The target is a fibronectin type-III domain-containing protein from Euteleosteomorpha, possibly just one domain of it.

Target sequence: MDPPKEMTVSYATEDSVTISWLRPFAPFDYYKMSCQSARGPVDSVVIDNNVTNYTLSSLHSATEYEINLNAVRGSQESKSITTSVFTGLTSDPLLSFLTPYDPVLPQL

Starting nanobody, numbered sequentially along the chain: EVQLVESGGGQVETGGSLRLSCQASGSTSSIILMAWFRQRPGKEREFVATIGWYLGQITYGSSVKGRFTISRDNAKSTVYLQMNSLKPEDTAVYYCYADTRYGDSWGQGTQVTVSS

Predicted structure:
């Protein structure tokens, strides 16, 4: 069972992040997404299999979060894919210009 | 291990409301997320609502958004599902689910029947 693919950060504000990804090829029932800051507890959500983006809300400002995403079918789970993101130094629209997370380049 | 007990199911007419409860016991400090799933007749189990245990992230399935509300009482290790504007299509066995750092757990299910 293949994982979700090409997870990226679309936006980040001071208290939210929007994550986008590509659907797995194999059939599955839903996604499971988790987030965790360096010293915080893990928090999780379940996401409908019909979408390929999600916005995590009520995050702490100026904080780095590790985001994990995997697909679930019955009792089986795919491997997770992972990305890191900072919540906003600003909620300014200019942030979407600068791609708040990785200005260097689309390798990964 | 976490054990989950659902309650509050029953029969109700179209347009009515029900409130489901799920109480967790055992290793409840390990809970990361709690959720409601349902299995409609002849269908596979589907996601209904979730609540993250610490930051309180909430998601709903598209068919219930705006009609159902998930909430929690962490002191009692309990989640609730308030179901309003019920439709015959909401007839299903509703399952409580917990994701924990030791694995996941499912309740036994509670039947909800919405009559037309």
């Amino acid at each position: 069972m293949d994982p979700p693919k090409e997870m990226t950060v679309s936006y980040a504000t001071e208290d939210s992040v929007t994550i986008s990804w590509l659907r797995p090829f194999a059939p599955f029932d839903y996604y499971k997404m988790s987030c965790q800051s360096a010293r915080g507890p893990v928090d999780s959500v379940v996401i409908d299999n019909n979408v390929t983006n999600y916005t995590l809300s009520s995050l702490h400002s100026a904080t780095e979060y590790e985001i994990n995403l995997n697909a679930v079918r019955g009792s089986q789970e795919s491997k997770s894919i992972t990305t890191s993101v900072f919540t906003g130094l600003t909620s300014d629209p200019l942030l979407s210009f600068l791609t708040p997370y990785d200005p260097v380049l689309p390798q990964l | 291990e976490v054990q989950l007990v659902e309650s509050g199911g029953g029969q109700v007419e179209t347009g009515g409301s029900l409130r489901l409860s799920c109480q967790a016991s055992g290793s409840t400090s390990s809970i990361i997320l709690m959720a409601w799933f349902r299995q409609r007749p002849g269908k596979e189990r589907e996601f209904v609502a979730t609540i993250g245990w610490y930051l309180g992230q909430i998601t709903y399935g598209s068919s219930v958004k705006g009609r159902f509300t998930i909430s929690r009482d962490n002191a009692k290790s309990t989640v609730y599902l308030q179901m309003n504007s019920l439709k015959p299509e909401d007839t299903a066995v509703y399952y409580c689910y917990a994701d924990t750092r030791y694995g996941d757990s499912w309740g036994q299910g509670t039947q909800v029947t919405v009559s037309s």

Nothing here has been measured; all structures and effects on binding are computed predictions.

Round 1 tries I32→L + Y54→P, and predicted binding is weaker than that of the starting design. In CDR1, I32 rests against target V42, D43 and S44, while Y54 in CDR2 lies on target P41 and D43 and hydrogen bonds to D43 through the backbone. The variant cannot be placed reliably. Proline lacks a backbone NH and may distort the loop, but either change could be responsible.

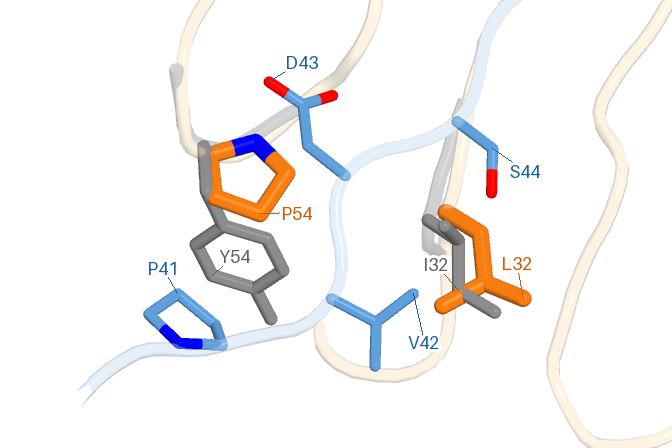
I32→L + Y54→P beside target P41 to S44, with old side chains gray, new ones orange and target residues blue. Only one of the repeated predictions is pictured each time, with dashes for its possible hydrogen bonds; the description keeps to bonds found in a majority of the models.

Round 2 brings L33→Y + G52→Y, and the binder is predicted to hold the target much more loosely. Binder L33 sits on target S44, V45 and V46, and G52 just grazes target D43 and S44. No convincing complex emerges, perhaps because there is too little room for one or both rings.

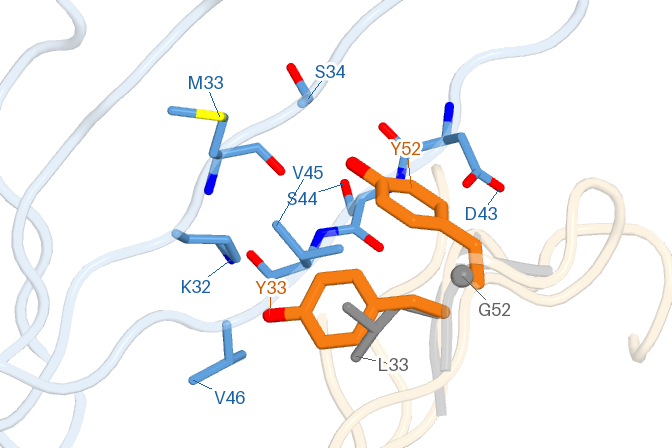
L33→Y + G52→Y laid onto the earlier pose, with target K32 to S34 and D43 to V46.

In round 3, the binder bearing T50→P + G52→I is expected to stick far worse than the starting design. T50, also in CDR2, normally leans on target V46, but now the docking is uncertain. Proline could disturb the binder's strand, and isoleucine could crowd the spot that glycine leaves open.

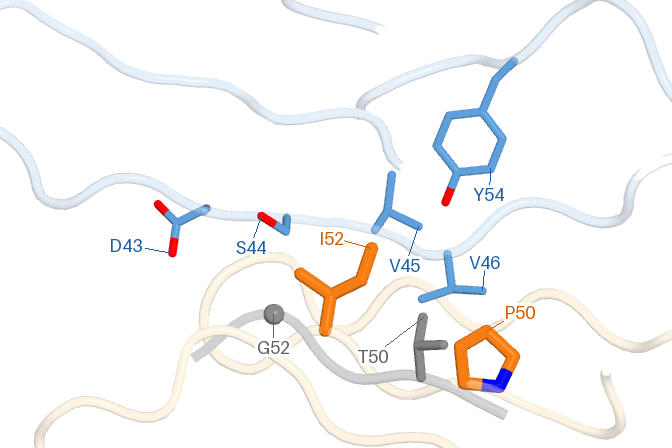
T50→P + G52→I near target D43 to V46 and Y54.

With D104→S in round 4, modelled binding stays about the same. Neither side chain at this CDR3 position keeps a steady contact with the target, and the loss of binder L33's contact with target V46 has no evident cost. The starting design is retained.

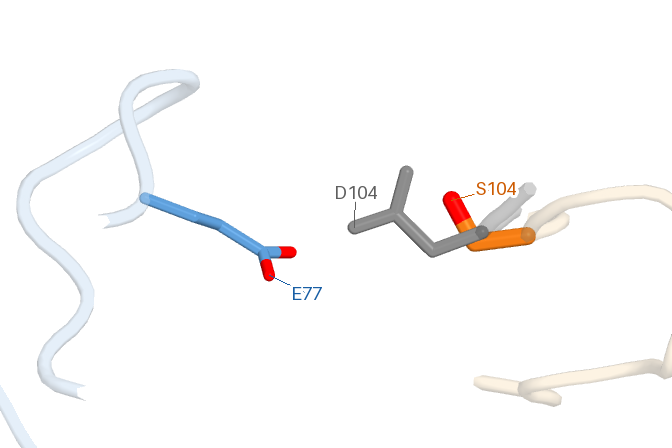
D104→S with target E77.

For Y54→R + Q57→Y in round 5, the prediction is a loss in binding. Besides replacing the ring on target P41, this removes a CDR2 glutamine that touches target V45, L56 and S57 and hydrogen bonds to the S57 backbone. The variant has no dependable binding mode, and the two effects cannot be separated.

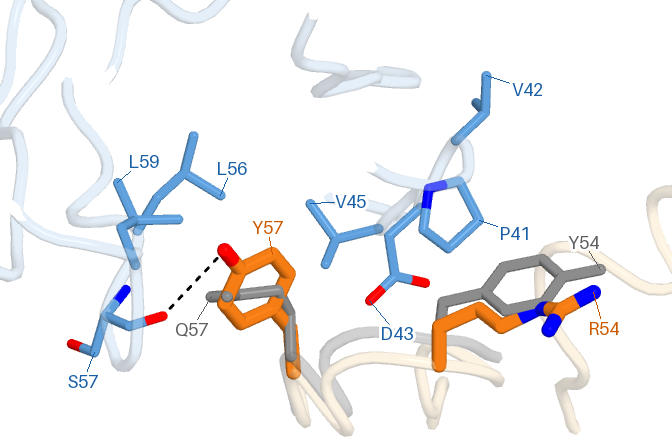
Y54→R + Q57→Y with target P41 to D43, V45, L56, S57 and L59.

Predicted binding after L55→R, in round 6, is worse than that of the starting design. L55 in CDR2 lies against target D43 and makes a backbone hydrogen bond with it. Arginine might seem a natural partner for aspartate, yet the complex becomes ill-defined, suggesting that leucine's compact, nonpolar shape suits the spot better.

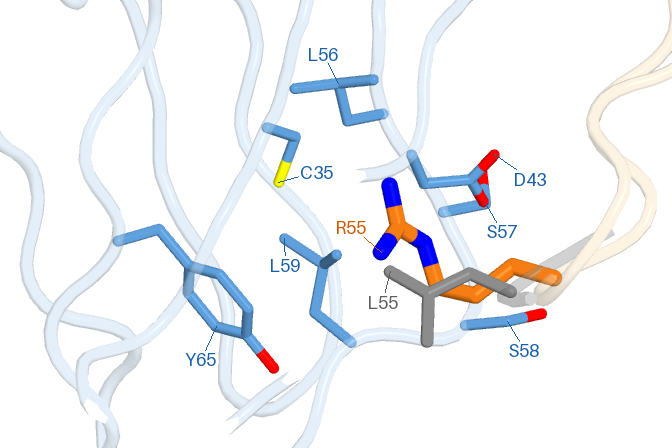
L55→R among target C35, D43, L56 to L59 and Y65.

Round 7 tests I32→H + Y54→H, and predicted binding is stronger. Binder H32 keeps the contact with target V42 and trades packing on D43 and S44 for a backbone-to-backbone hydrogen bond with S44. Binder H54 preserves a ring on target P41 and the backbone bond to D43, while binder L33 slips off target V46. The new main-chain pairing plausibly helps anchor CDR1 to the target strand, though neither histidine can be credited alone. This becomes the best design so far.

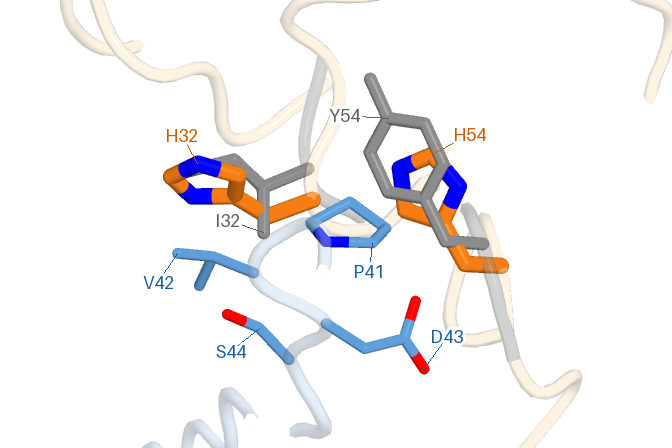
I32→H + Y54→H along target P41 to S44.

Once L33→Q is introduced in round 8, the modelled binder grips more tightly. Glutamine covers target S44 and V45 as leucine did, and adds hydrogen bonds to S44 and the V46 backbone. Its amide probably satisfies polar groups that leucine could only cover. Binder D99 also gains a hydrogen bond to target S44 and binder T50 reaches target V45, while binder F47 and T59 give up some packing. Q33 is carried forward.

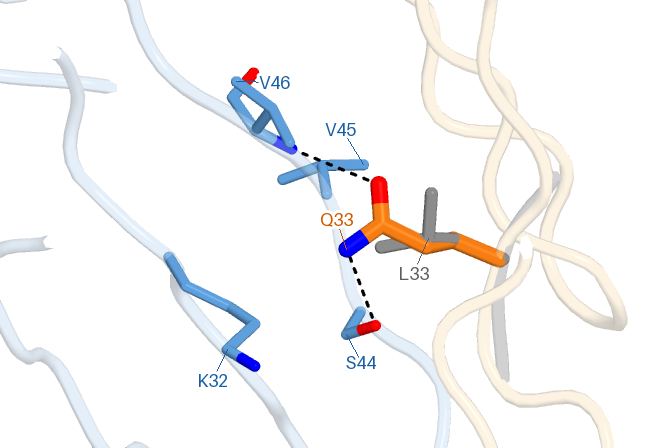
L33→Q with target K32 and S44 to V46.

In round 9, the binder with H54→R is predicted to stick far worse than the best design so far. Histidine's contacts with target P41 and D43 give way to an unresolved pose. This time arginine is tested alone. Since tyrosine and histidine both work here, a flat ring against the proline seems more useful than a flexible positive charge.

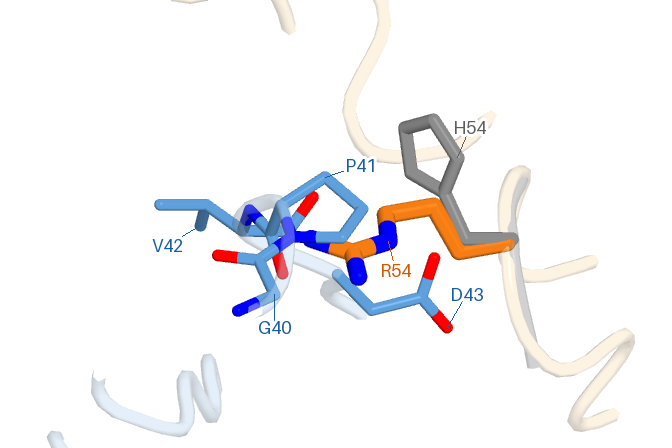
H54→R laid onto the earlier pose, beside target G40 to D43.

If I58→E is made, as in round 10, expected binding hardly moves. Either side chain at this CDR2 position only brushes target Y54, which probably explains the tolerance. Binder T50 gains a hydrogen bond to the target's V46 backbone and binder T59 a contact with target V45, without net benefit. I58 stays.

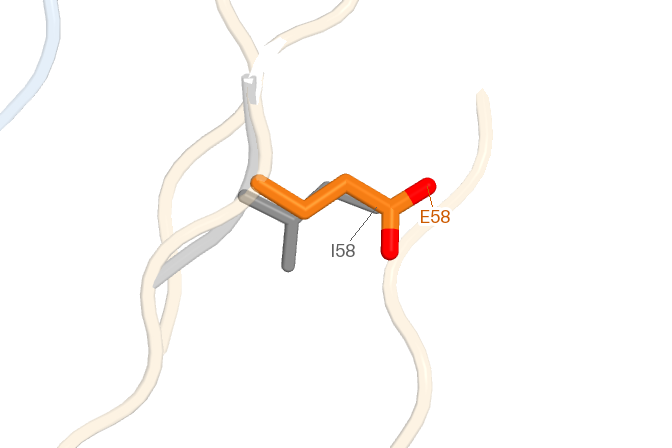
I58→E, with no target residue near enough to be drawn.

Round 11 examines G52→S, and the computed result is a gain over the best design so far. Glycine only skims target D43 to V45, whereas serine settles against D43 and hydrogen bonds to it. A small hydroxyl side chain apparently fills the gap and gives the aspartate a partner without crowding it. S52 is kept.

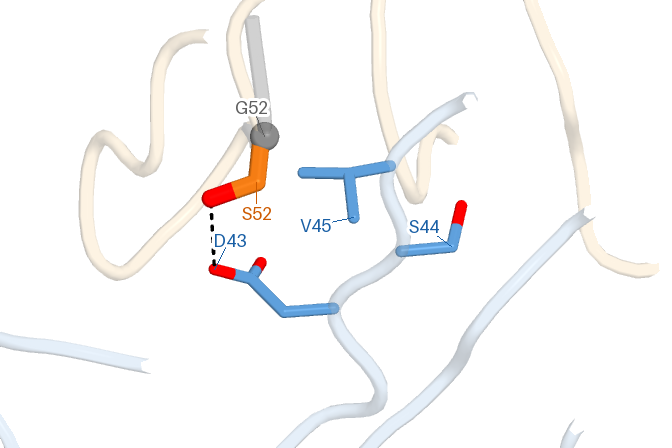
G52→S beside target D43 to V45.

Predicted binding after T50→S + W53→H, in round 12, is better than that of the best design so far. Threonine lay on target V45 and V46; serine keeps the V46 contact and hydrogen bonds to its backbone. H53 in CDR2 retains tryptophan's backbone bond to target D43, and binder T59 takes over from Q57 against target V45. Smaller side chains may let CDR2 seat better, but their separate contributions are unknown. Both go forward.

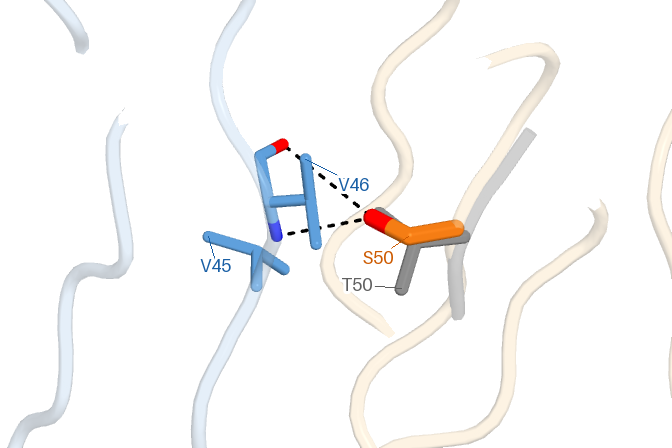
T50→S with target V45 and V46.

Round 13 combines Q57→L + I58→G, and modelled binding is on par with the best design so far. Leucine still rests on target L56 and S57 but cannot make glutamine's hydrogen bond to the S57 backbone. Glycine remains marginal to target Y54, and binder F47 regains contact with target D48. The lost bond therefore looks dispensable, at least in this combination. Neither change is kept.

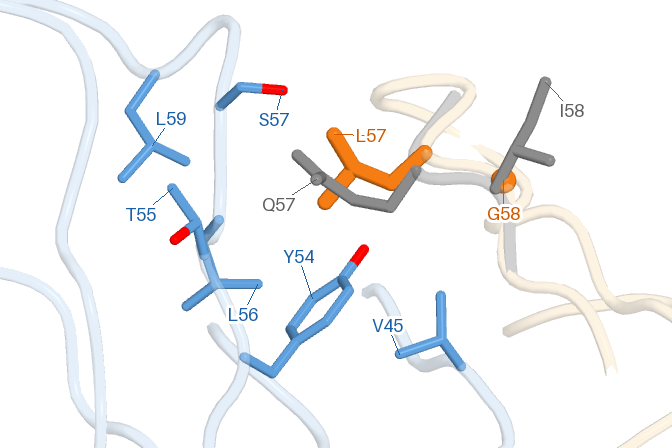
Q57→L + I58→G with target V45, Y54 to S57 and L59.

With the reversal S52→G in round 14, the binder is predicted to hold on more loosely. The hydrogen bond and packing against target D43 disappear, and binder Q57's return to target V45 does not make up for them. Serine's value thus holds with S50 and H53 in place, and it stays.

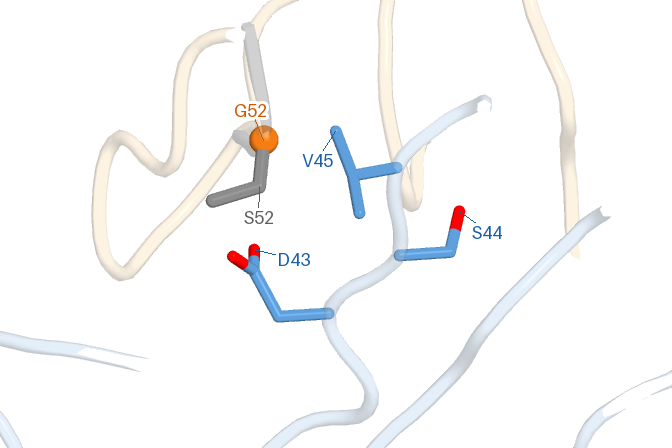
S52→G next to target D43 to V45.

In round 15, the binder carrying S50→L + T59→H is expected to stick far worse than the best design so far. S50 and T59 both hydrogen bond to the target's V46 backbone, and T59 also touches target V45 and Y54. No trustworthy pose remains. Replacing both small hydroxyl side chains with bulkier ones probably spoils the close approach to this strand, though one change may dominate.

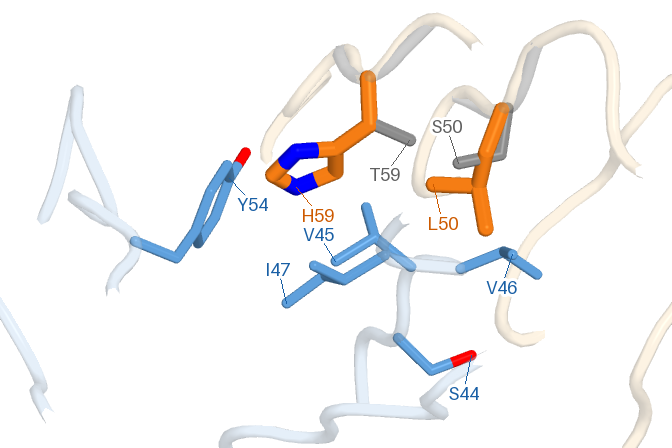
S50→L + T59→H laid onto the earlier pose, with target S44 to I47 and Y54.

If S52→T is introduced, as in round 16, predicted binding weakens sharply. Threonine touches target D43 and V45 but loses serine's hydrogen bond to D43. Binder S50 stops packing on target V46, and binder T59 loses both V45 and its bond to the V46 backbone. New contacts from binder H32 to target D43 and binder Q57 to target Y54 do not compensate. The extra methyl seems to wedge CDR2 out of position, consistent with the losses when tyrosine or isoleucine occupied this site.

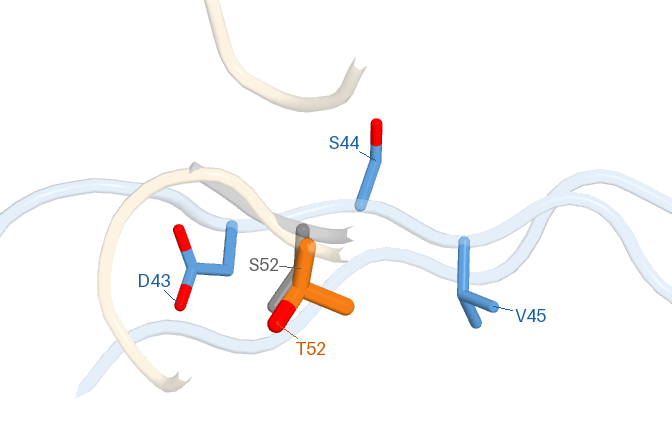
S52→T against target D43 to V45.

For Q33→F + T59→Y in round 17, the prediction is a large loss relative to the best design so far. Phenylalanine cannot make Q33's hydrogen bonds to target S44 and V46, and tyrosine puts a large ring where T59 meets the V46 backbone. The variant finds no well-defined position on the target. Lost bonds and crowding are both plausible causes, and neither change is isolated.

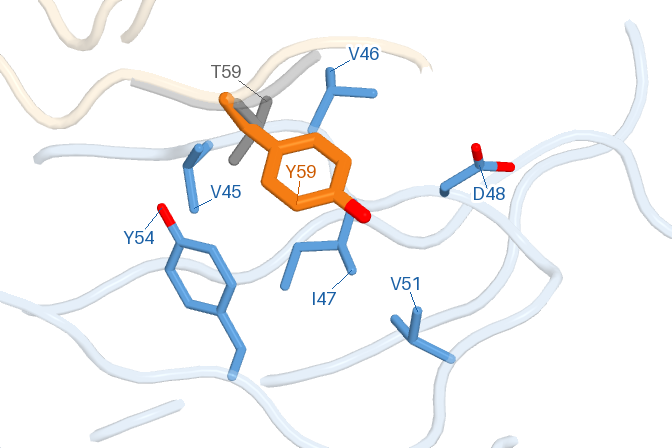
T59→Y with target V45 to D48, V51 and Y54.

The best design overall is the one from round 12, carrying I32→H + L33→Q + T50→S + G52→S + W53→H + Y54→H. It is predicted to bind far better than the starting design, with a confidently modelled interface.

Final sequence: EVQLVESGGGQVETGGSLRLSCQASGSTSSIHQMAWFRQRPGKEREFVASISHHLGQITYGSSVKGRFTISRDNAKSTVYLQMNSLKPEDTAVYYCYADTRYGDSWGQGTQVTVSS

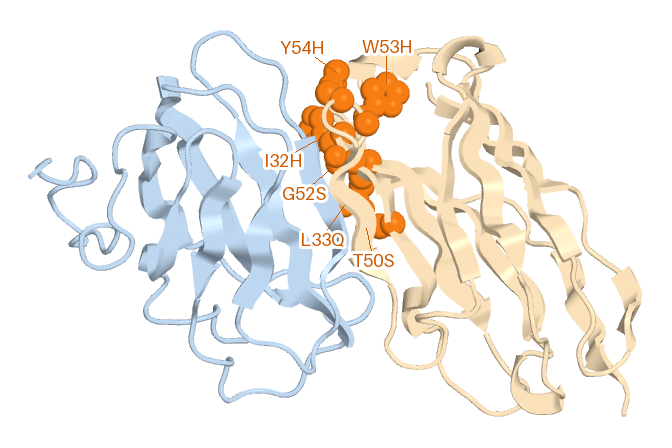
The final complex, with the target pale blue, the binder pale orange and side chains that differ from the start as orange spheres.

The predictions favor a binder that fits closely along target P41 to V46 and hydrogen bonds to both its backbone and its side chains. The clearest preferences are binder Q33, whose amide engages target S44 and V46, and binder S52 against target D43, where glycine offers too little and even threonine appears too large. The loop from binder 53 to 55 also bonds to D43 through the backbone, and does best with a ring at 54 on target P41 and leucine at 55. Small hydroxyl residues at binder 50 and 59 suit the target's V46 backbone, and binder H32 pairs its main chain with target S44, although the evidence for these comes from combined changes.

Around this core, binder F37 and F47 cover target V46, binder D99 and D104 form salt bridges with target K32 in the final model, and binder Q57 lies on target L56 and S57. Position 58 appears permissive, and 57 accepts leucine in the combination tried. The predictions argue against arginine at 54 or 55, despite the nearby aspartate, and against anything larger than serine at 52. More tentatively, they disfavor proline at 50 or 54, aromatic rings at 33 or 59, and leucine at 50.